# Antibody Fv design against YcfA-like protein

Target, YcfA-like protein: MSSKLPVVSGLEVIKALAKAGFYRVSQRGSHVKMRHPGGRIAIIPLHDELAPGTLRSILKQAGLSVEELTALLGQTPRKKQ

Starting Fv, numbered sequentially along each chain: VH: QVQLQESGPGLVKPSETLSLTCTVSGFSVKSYDWHWVRQAPGKGLEWLGVIYMNGLKFYNTPFTSRLTISVDTSKNQFSLKLSSVTAADTAVYYCARDDKDAFDHWGQGTLVTVSS VL: EIVLTQSPDFQSVTPKEKVTITCRASQSVYDDLHWYQQKPDQSPKLLIKHASTLQSGIPSRFSGSGSGTDFTLTINSLEAEDAATYYCQQSFASPFTFGQGTKLEIK

Here is the predicted structure of the unmutated complex.
């Protein structure tokens, strides 16, 4: 299944991970550390737009697919059909 | 016009499974994210869980072992099963549509009583 | 789990007065805080989404403000029909949570 990476900010990724049960542990400078009860840790830079490589790394750390991230971001059209 | 309607048994015996269905009209169940929320008599609102469009599910912590939310696209429905019920599960159960993180449409609610 | 604490629990108010209800989150929810109205024997109704955005069809006397941990719902000129219980709800982190509710009664 091929999915394009969304263009998102660090804050949008933090919100998506929080909806997936990650919680904020700490912040050092522009980087927010989030942890999942299952043990995974993800580090999210607070940039207005994350580079694609950075986003892929975050997804790998969090154990989320692009499709799962997209669902958590709510970027799919939800208007009446 | 979007409408949500909960249906299912109003009375469930302790230790059995509570099973409810939310029928969606005016919209495809596949186009939105769907939640279950309940309210014990005289109490506040309690979020139970969500099923996202892609099938990803999250349940409130006390319910992770007992709750199942699922979608039946052929009937345009989504459902809730809550196993091993007790009197504490007596509540009005609501289904709700998620539109950009807010619950913009709610069913009318259905009271489920667990007799002890 | 993010706890939302509303104040006050109850308020008896006179029509035409300004009413303020607060919601405090145990940690930042940014702007992912929503307000609902629930009249007796009815389903909740969305009033305000994302802290301050008025839902379509809701009277302009309702407004919301705040971000982070402190949020306010304001009714600028209370009407008799506004007698209800009001809930805040955060959608920042799973599990989603509601405040305990604020009941408004008309004097």
């Amino acid at each position: 299944m091929s999915s394009k990476l969304p263009v998102v900010s660090g804050l949008e990724v933090i919100k998506a991970l929080a909806k997936a049960g990650f919680y904020r542990v700490s912040q050092r400078g522009s980087h927010v550390k989030m942890r999942h009860p299952g043990g995974r840790i993800a580090i999210i830079p607070l940039h207005d737009e994350l580079a694609p490589g950075t986003l892929r790394s975050i997804l790998k750390q969090a154990g989320l697919s692009v499709e799962e991230l997209t669902a958590l971001l709510g970027q799919t059209p939800r208007k009446k059909q | 016009q979007v409408q949500l309607q909960e249906s299912g048994p109003g009375l469930v015996k302790p230790s059995e499974t509570l099973s409810l269905t939310c029928t969606v009209s005016g919209f495809s169940v596949k186009s939105y994210d769907w939640h279950w929320v309940r309210q014990a008599p005289g109490k506040g609102l309690e979020w139970l869980g969500v099923i996202y469009m892609n099938g990803l599910k999250f349940y409130n912590t006390p319910f992770t072992s007992r709750l199942t939310i699922s979608v039946d696209t052929s009937k345009n429905q989504f459902s809730l099963k809550l196993s091993s019920v007790t009197a504490a599960d007596t509540a009005v159960y609501y289904c709700a549509r998620d539109d950009k993180d807010a619950f913009d449409h709610w069913g009318q609610g259905t009271l489920v009583t667990v007799s002890s | 789990e993010i706890v939302l604490t509303q104040s006050p629990d109850f308020q008896s108010v006179t029509p035409k007065e300004k009413v303020t209800i607060t919601c405090r989150a145990s940690q930042s929810v940014y702007d992912d805080l929503h307000w609902y109205q629930q009249k007796p024997d009815q389903s909740p109704k969305l009033l305000i989404k994302h802290a301050s955005t008025l839902q379509s069809g809701i009277p302009s006397r309702f407004s919301g403000s705040g971000s982070g941990t402190d949020f306010t719902l304001t009714i600028n000129s209370l009407e008799a029909e506004d007698a209800a219980t009001y809930y805040c709800q955060q959608s920042f982190a799973s599990p989603f949570t509601f405040g305990q509710g604020t009941k408004l009664e008309i004097k």

Every structure and binding outcome described here comes from computational prediction rather than measurement.

## CDR-H1 and CDR-H2

Round 1 swaps heavy-chain lysine 30 to serine and heavy-chain methionine 53 to threonine. Lys30 has no lasting contact with the target, and Met53 only grazes target Thr76. The variant is predicted to bind far better and becomes the working design. Neither new residue holds on to the target, so the contacts do not explain the gain, and neither swap can be credited alone.

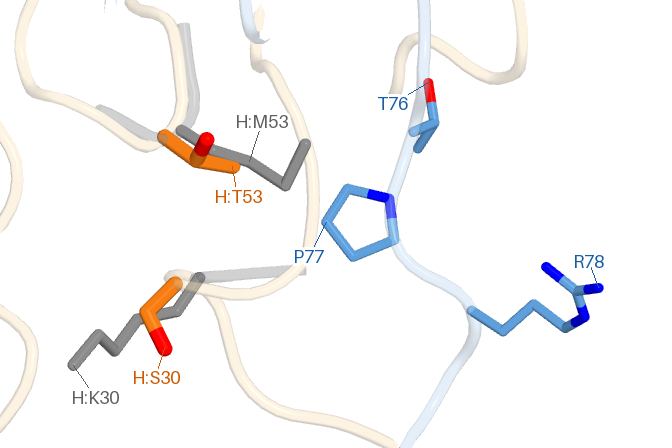
Heavy-chain methionine 53 to threonine and lysine 30 to serine, old side chains gray and new ones orange, with target Thr76, Pro77 and Arg78 in blue. Only one of the repeated predictions is pictured each time, with dashes for its possible hydrogen bonds; the text counts only contacts that most of the models share.

Round 2 changes heavy-chain aspartate 33, which brushes target Ala71, to asparagine. Predicted binding is better, and the swap is kept. Asn33 makes no stable target contact. The two side chains are similar in size, so the benefit may come from removing a negative charge near the interface.

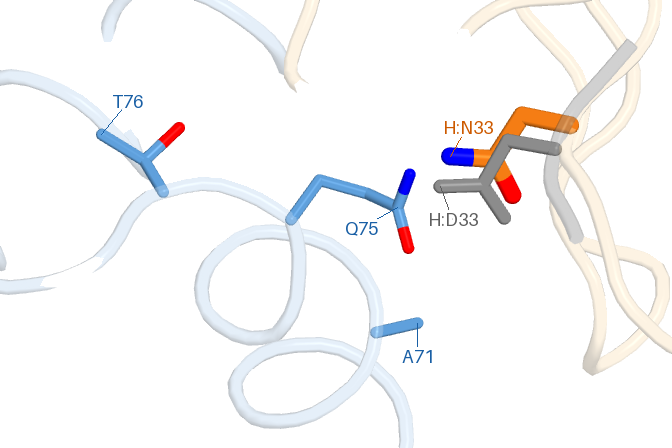
Heavy-chain aspartate 33 to asparagine, with target Ala71, Gln75 and Thr76.

## The loops facing the target's helices

Round 3 swaps light-chain tyrosine 30 to tryptophan. The tyrosine lies against target Leu11 and Lys15. This variant is predicted to bind worse and is set aside. Trp30 reaches the same two residues, which suggests that the larger ring adds nothing useful, or that the tyrosine's hydroxyl matters.

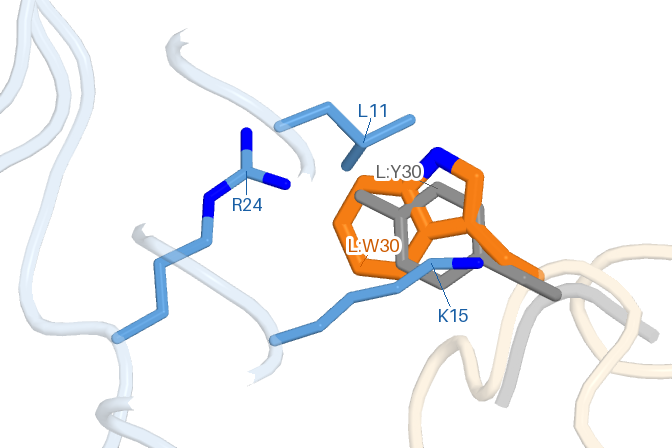
Light-chain tyrosine 30 to tryptophan, with target Leu11, Lys15 and Arg24.

Round 4 pairs heavy-chain tyrosine 52 to asparagine with light-chain aspartate 32 to tyrosine. Tyr52 rests on target Ala71 and Leu72, while Asp32 forms a salt bridge with target Lys15. The pair is predicted to bind far worse and is dropped. No reliable arrangement of the complex emerges. Losing a ring over a nonpolar patch could be responsible, as could crowding Lys15 with a bulky neutral residue.

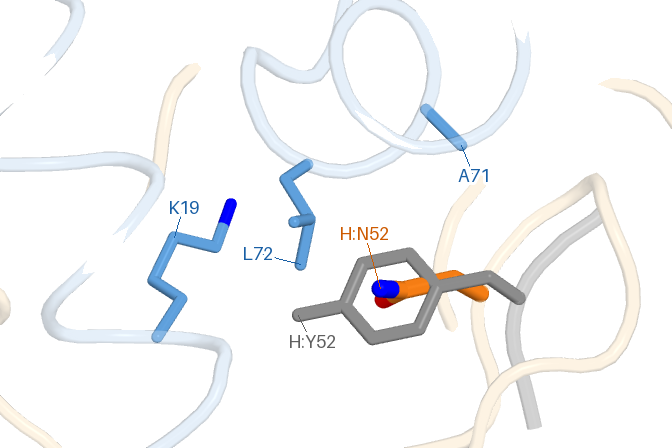
Heavy-chain tyrosine 52 to asparagine, with target Lys19, Ala71 and Leu72.

Round 5 makes two light-chain swaps, aspartate 31 to glutamate and alanine 93 to leucine. Asp31 has a salt bridge to target Lys15, and Ala93 touches target Ala18. The result is predicted to bind better, and both swaps join the working design. Glu31 only skims Lys15, whereas Leu93 covers target Ala18, Gly21 and Tyr23. The broader nonpolar contact is a plausible reason, though the two swaps are not tested separately.

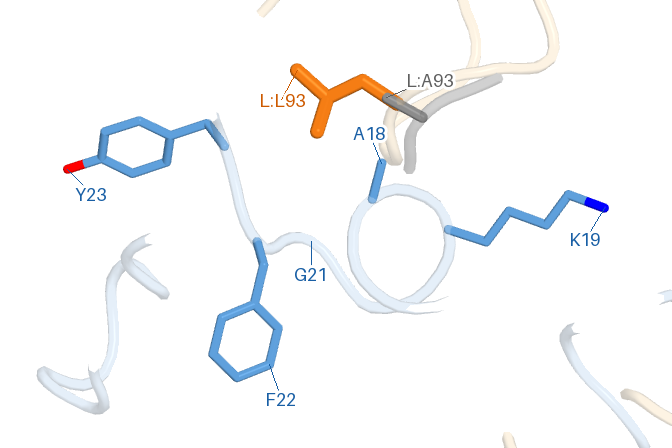
Light-chain alanine 93 to leucine, with target Ala18, Gly21 and Tyr23.

In round 6, the swap is heavy-chain leucine 56 to asparagine. Leu56 sits against target Glu68 and Leu72. Binding is predicted to be far worse, so the leucine stays. The variant cannot be placed on the target with confidence. Asparagine is close to leucine in size but polar, and is probably a poor partner for Leu72 and the carbon stem of Glu68.

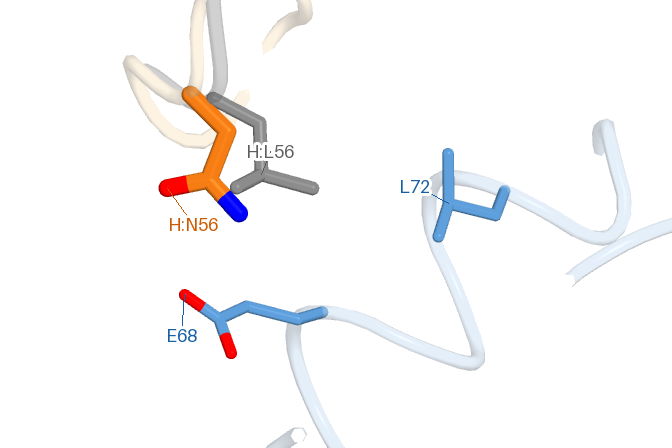
Heavy-chain leucine 56 to asparagine, overlaid on the earlier design's pose, with target Glu68 and Leu72.

Round 7 changes heavy-chain phenylalanine 27 to glycine and heavy-chain tyrosine 52 to tryptophan. Phe27 has no regular target contact, while Tyr52 covers target Ala71 and Leu72. The variant is predicted to bind worse and is not kept. Trp52 retains both contacts and adds target Lys19, which also gains a backbone hydrogen bond from light-chain Ser91. These additions do not account for the decline. The larger ring may fit awkwardly, or Gly27, still clear of the target, may loosen its loop.

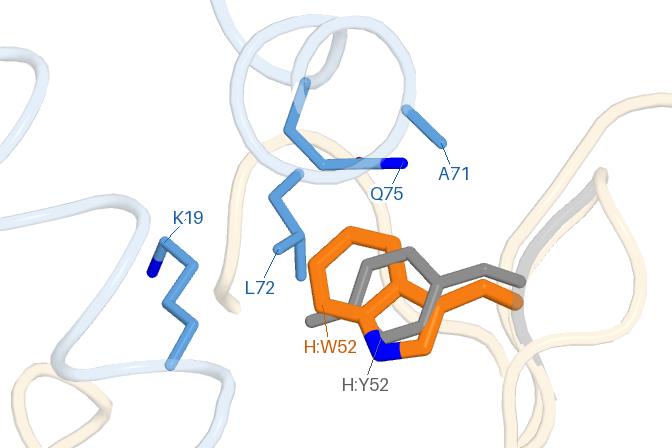
Heavy-chain tyrosine 52 to tryptophan, with target Lys19, Ala71, Leu72 and Gln75.

Round 8 combines heavy-chain serine 28 to threonine with light-chain aspartate 32 to serine. Ser28 does not engage the target, and Asp32 makes its salt bridge to target Lys15. Predicted binding is about the same, and the working design stands. Thr28 gains no contact and Ser32 hardly reaches Lys15. The salt bridge therefore seems to contribute little, perhaps because water satisfies these charges nearly as well.

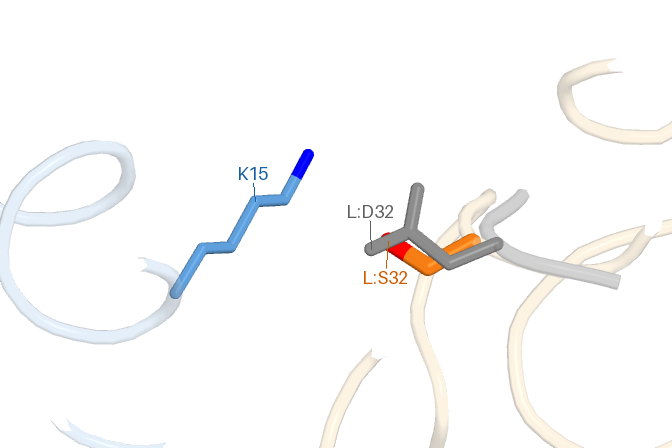
Light-chain aspartate 32 to serine, with target Lys15.

## CDR-L3 and CDR-H3

Round 9 swaps heavy-chain serine 31 to aspartate and light-chain phenylalanine 92 to glutamate. Ser31 has no settled contact. Phe92 presses against target Ile14, Lys15 and Ala18, and its backbone hydrogen-bonds to that of target Lys19. The variant is predicted to bind far worse and is discarded. Its position on the target is uncertain. A charge on this largely nonpolar patch is a likely cause, although Asp31 may contribute.

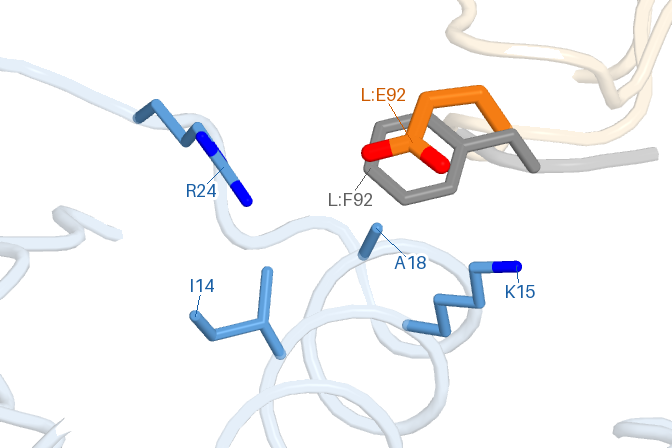
Light-chain phenylalanine 92 to glutamate, with target Ile14, Lys15, Ala18 and Arg24.

Round 10 tries light-chain leucine 93 to isoleucine. The leucine spans target Ala18, Gly21 and Tyr23. Despite the similar chemistry, predicted binding is far worse, and Leu93 remains. Ile93 keeps Ala18 and Tyr23 but loses Gly21. Isoleucine branches closer to the backbone, which may stop it from settling against this target loop.

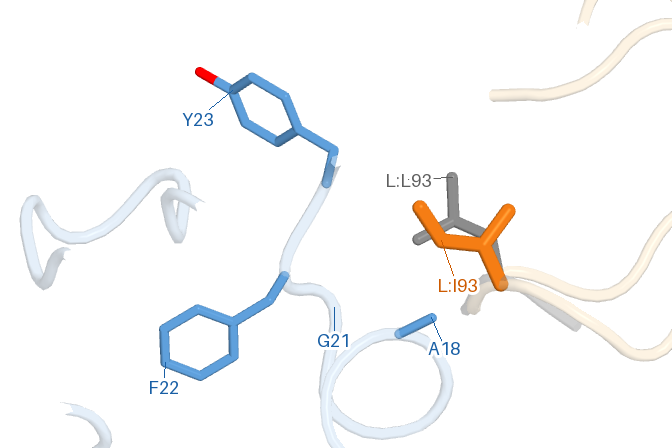
Light-chain leucine 93 to isoleucine, with target Ala18, Gly21, Phe22 and Tyr23.

Round 11 brings together heavy-chain aspartate 99 to lysine and light-chain leucine 93 to proline. Asp99 has no consistent target partner, while Leu93 meets target Ala18, Gly21 and Tyr23. This combination is predicted to bind far worse, and neither swap is kept. There is no dependable model of the complex. Proline has less reach and may distort CDR-L3, but the charge reversal in CDR-H3 could also matter.

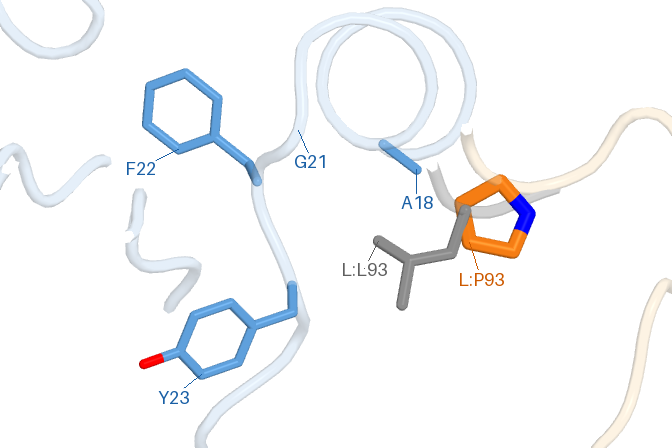
Light-chain leucine 93 to proline, with target Ala18, Gly21, Phe22 and Tyr23.

Round 12 changes only heavy-chain aspartate 99 to glutamine, at a position with no lasting target contact. The variant is predicted to bind about equally well, and the working design keeps Asp99. Gln99 finds no partner either, so a negative charge appears unnecessary here.

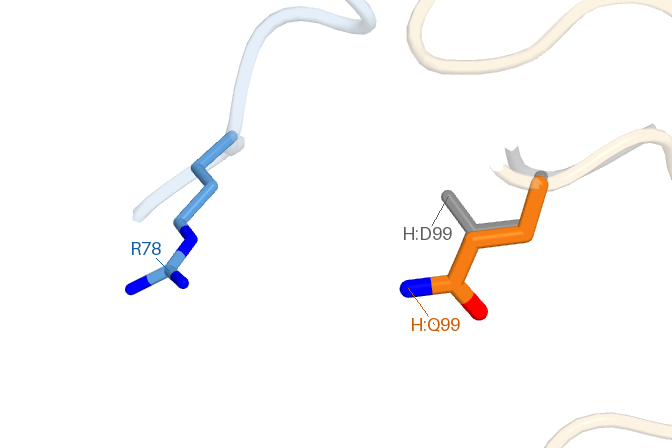
Heavy-chain aspartate 99 to glutamine, with target Arg78.

## The aromatic contacts and their neighbours

Round 13 swaps heavy-chain phenylalanine 58 to leucine. The ring lies across target Ala20 and Leu72. Far worse binding is predicted, and Phe58 is retained. Leu58 touches Ala20 but no longer Leu72. These residues belong to different helices, and leucine is probably too short to bridge them.

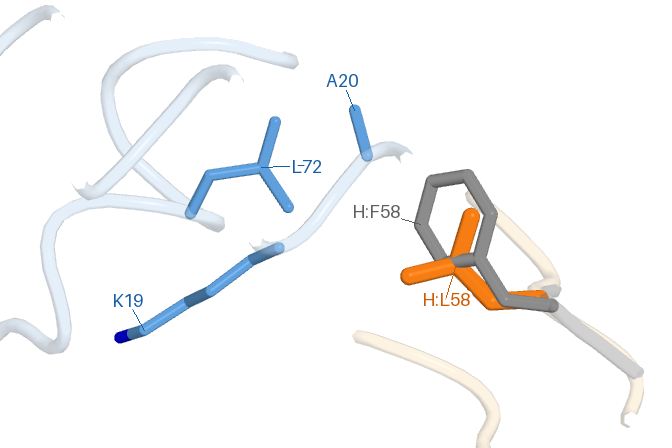
Heavy-chain phenylalanine 58 to leucine, with target Lys19, Ala20 and Leu72.

Round 14 changes heavy-chain phenylalanine 27 to glutamine and light-chain tyrosine 30 to glutamate. Phe27 has no firm target contact. Tyr30 rests on target Leu11 and Lys15 and, in this working design, hydrogen-bonds to target Arg24. The pair is predicted to bind far worse and is dropped. Gln27 stays unengaged, Glu30 forms salt bridges with target Lys15 and Lys79, and the Fv shifts. Light-chain Ser91 gains a backbone hydrogen bond to target Lys19, but light-chain Phe92 comes away from target Lys15 and Ala18. The new polar contacts apparently fail to repay the lost packing, though the heavy-chain swap may carry its own cost.

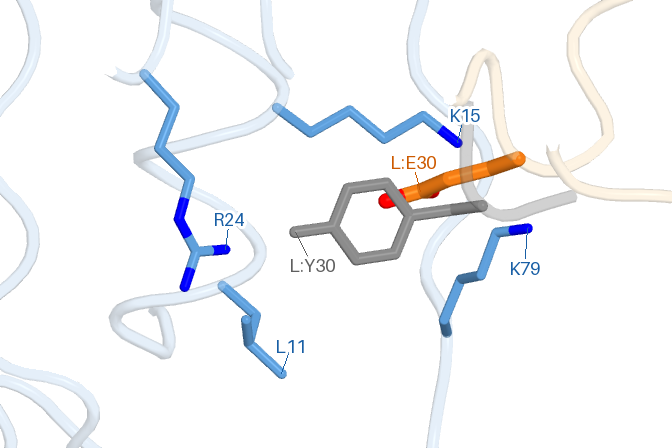
Light-chain tyrosine 30 to glutamate, with target Leu11, Lys15, Arg24 and Lys79.

Round 15 swaps light-chain tyrosine 30 to methionine and light-chain phenylalanine 92 to glutamate. Between them, the rings cover target Leu11, Ile14, Lys15 and Ala18, and Tyr30 bonds to target Arg24. Predicted binding is far worse, leaving the working design unchanged. The Fv finds no convincing placement, plausibly because it loses much of its nonpolar contact with this helix.

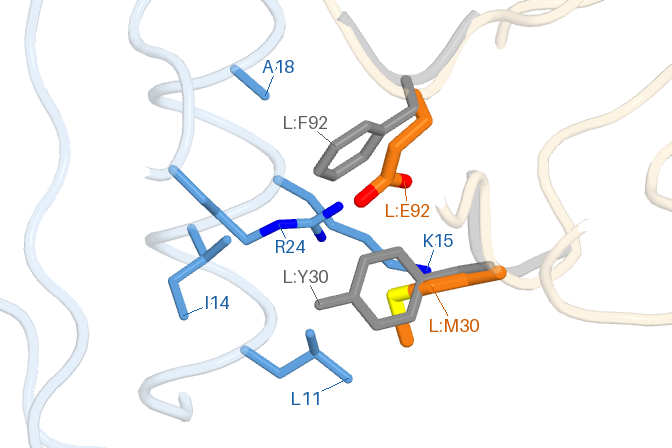
Light-chain phenylalanine 92 to glutamate and tyrosine 30 to methionine, overlaid on the earlier design's pose, with target Leu11, Ile14, Lys15, Ala18 and Arg24.

Round 16 changes heavy-chain leucine 56 to lysine and heavy-chain phenylalanine 58 to lysine. Both old residues touch target Leu72, with Leu56 also on target Glu68 and Phe58 on target Ala20. The variant is predicted to bind far worse and is set aside. Its bound arrangement is unresolved. Lysine could in principle pair with Glu68, but burying two charges around Leu72 probably costs more than that would return.

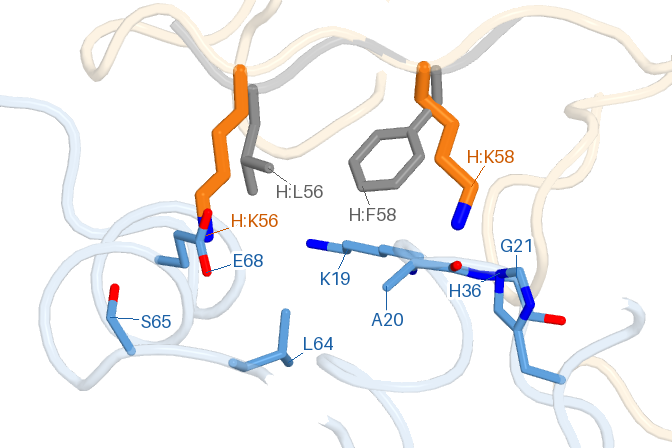
Heavy-chain phenylalanine 58 to lysine and leucine 56 to lysine, overlaid on the earlier design's pose, with target residues including Lys19, Ala20 and Glu68.

Round 17 pairs heavy-chain serine 31 to lysine with light-chain phenylalanine 92 to isoleucine. Ser31 lacks a stable contact, while Phe92 lies on target Ile14, Lys15 and Ala18 and shares a backbone hydrogen bond with target Lys19. The prediction is for far worse binding, and neither swap is adopted. No trustworthy complex is obtained. Position 92 may need a broad ring as well as hydrophobicity, although an effect of Lys31 cannot be excluded.

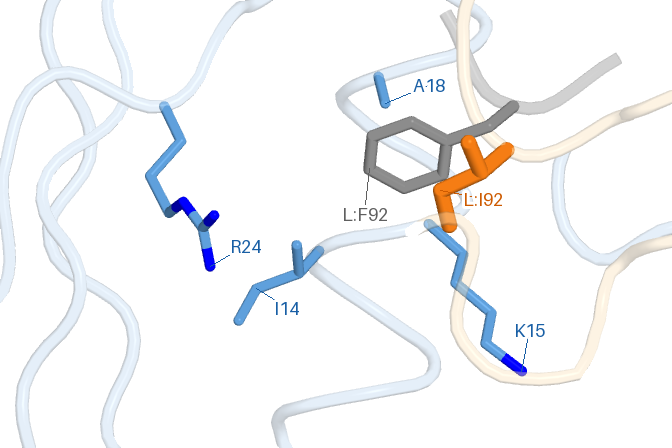
Light-chain phenylalanine 92 to isoleucine, with target Ile14, Lys15, Ala18 and Arg24.

## The whole interface

The best design overall is the working design from round 5, predicted to bind far better than the start. It carries heavy-chain Ser30, Asn33 and Thr53, and light-chain Glu31 and Leu93.

Final sequence: VH: QVQLQESGPGLVKPSETLSLTCTVSGFSVSSYNWHWVRQAPGKGLEWLGVIYTNGLKFYNTPFTSRLTISVDTSKNQFSLKLSSVTAADTAVYYCARDDKDAFDHWGQGTLVTVSS VL: EIVLTQSPDFQSVTPKEKVTITCRASQSVYEDLHWYQQKPDQSPKLLIKHASTLQSGIPSRFSGSGSGTDFTLTINSLEAEDAATYYCQQSFLSPFTFGQGTKLEIK

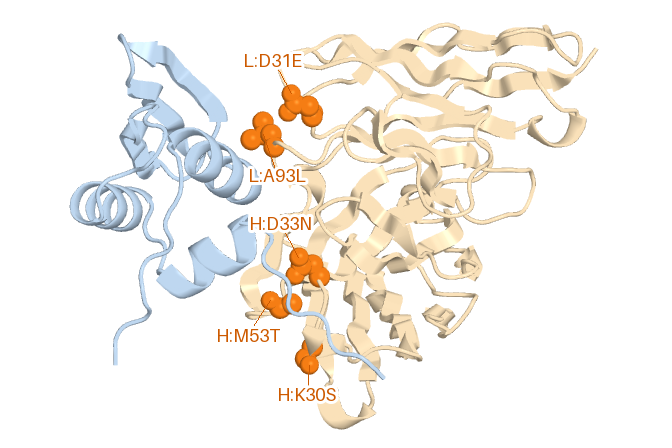
The final complex, with the target pale blue, the binder pale orange and side chains that differ from the start as orange spheres.

The predictions favor closely fitted nonpolar side chains over the target's two helices and the adjoining loop. On the light chain, that means aromatic Tyr30 and Phe92 along target Leu11 to Ala18, and Leu93 reaching target Gly21 and Tyr23. On the heavy chain, it means aromatic Tyr52 and Phe58 and aliphatic Leu56 around target Leu72. The case for Tyr52 and Phe92 rests only on paired swaps. Target Lys19 meets light-chain Ser94 and Phe96 and forms a salt bridge with heavy-chain Asp101, though none of these is varied.

At the margins, the predictions favor neutral asparagine at heavy-chain 33 and, as a pair, small polar residues at heavy-chain 30 and 53. They tolerate serine at light-chain 32 and glutamine at heavy-chain 99. They argue against putting charged or small polar residues on the nonpolar patches, giving up packing for salt bridges, and assuming that one hydrophobic shape can stand in for another.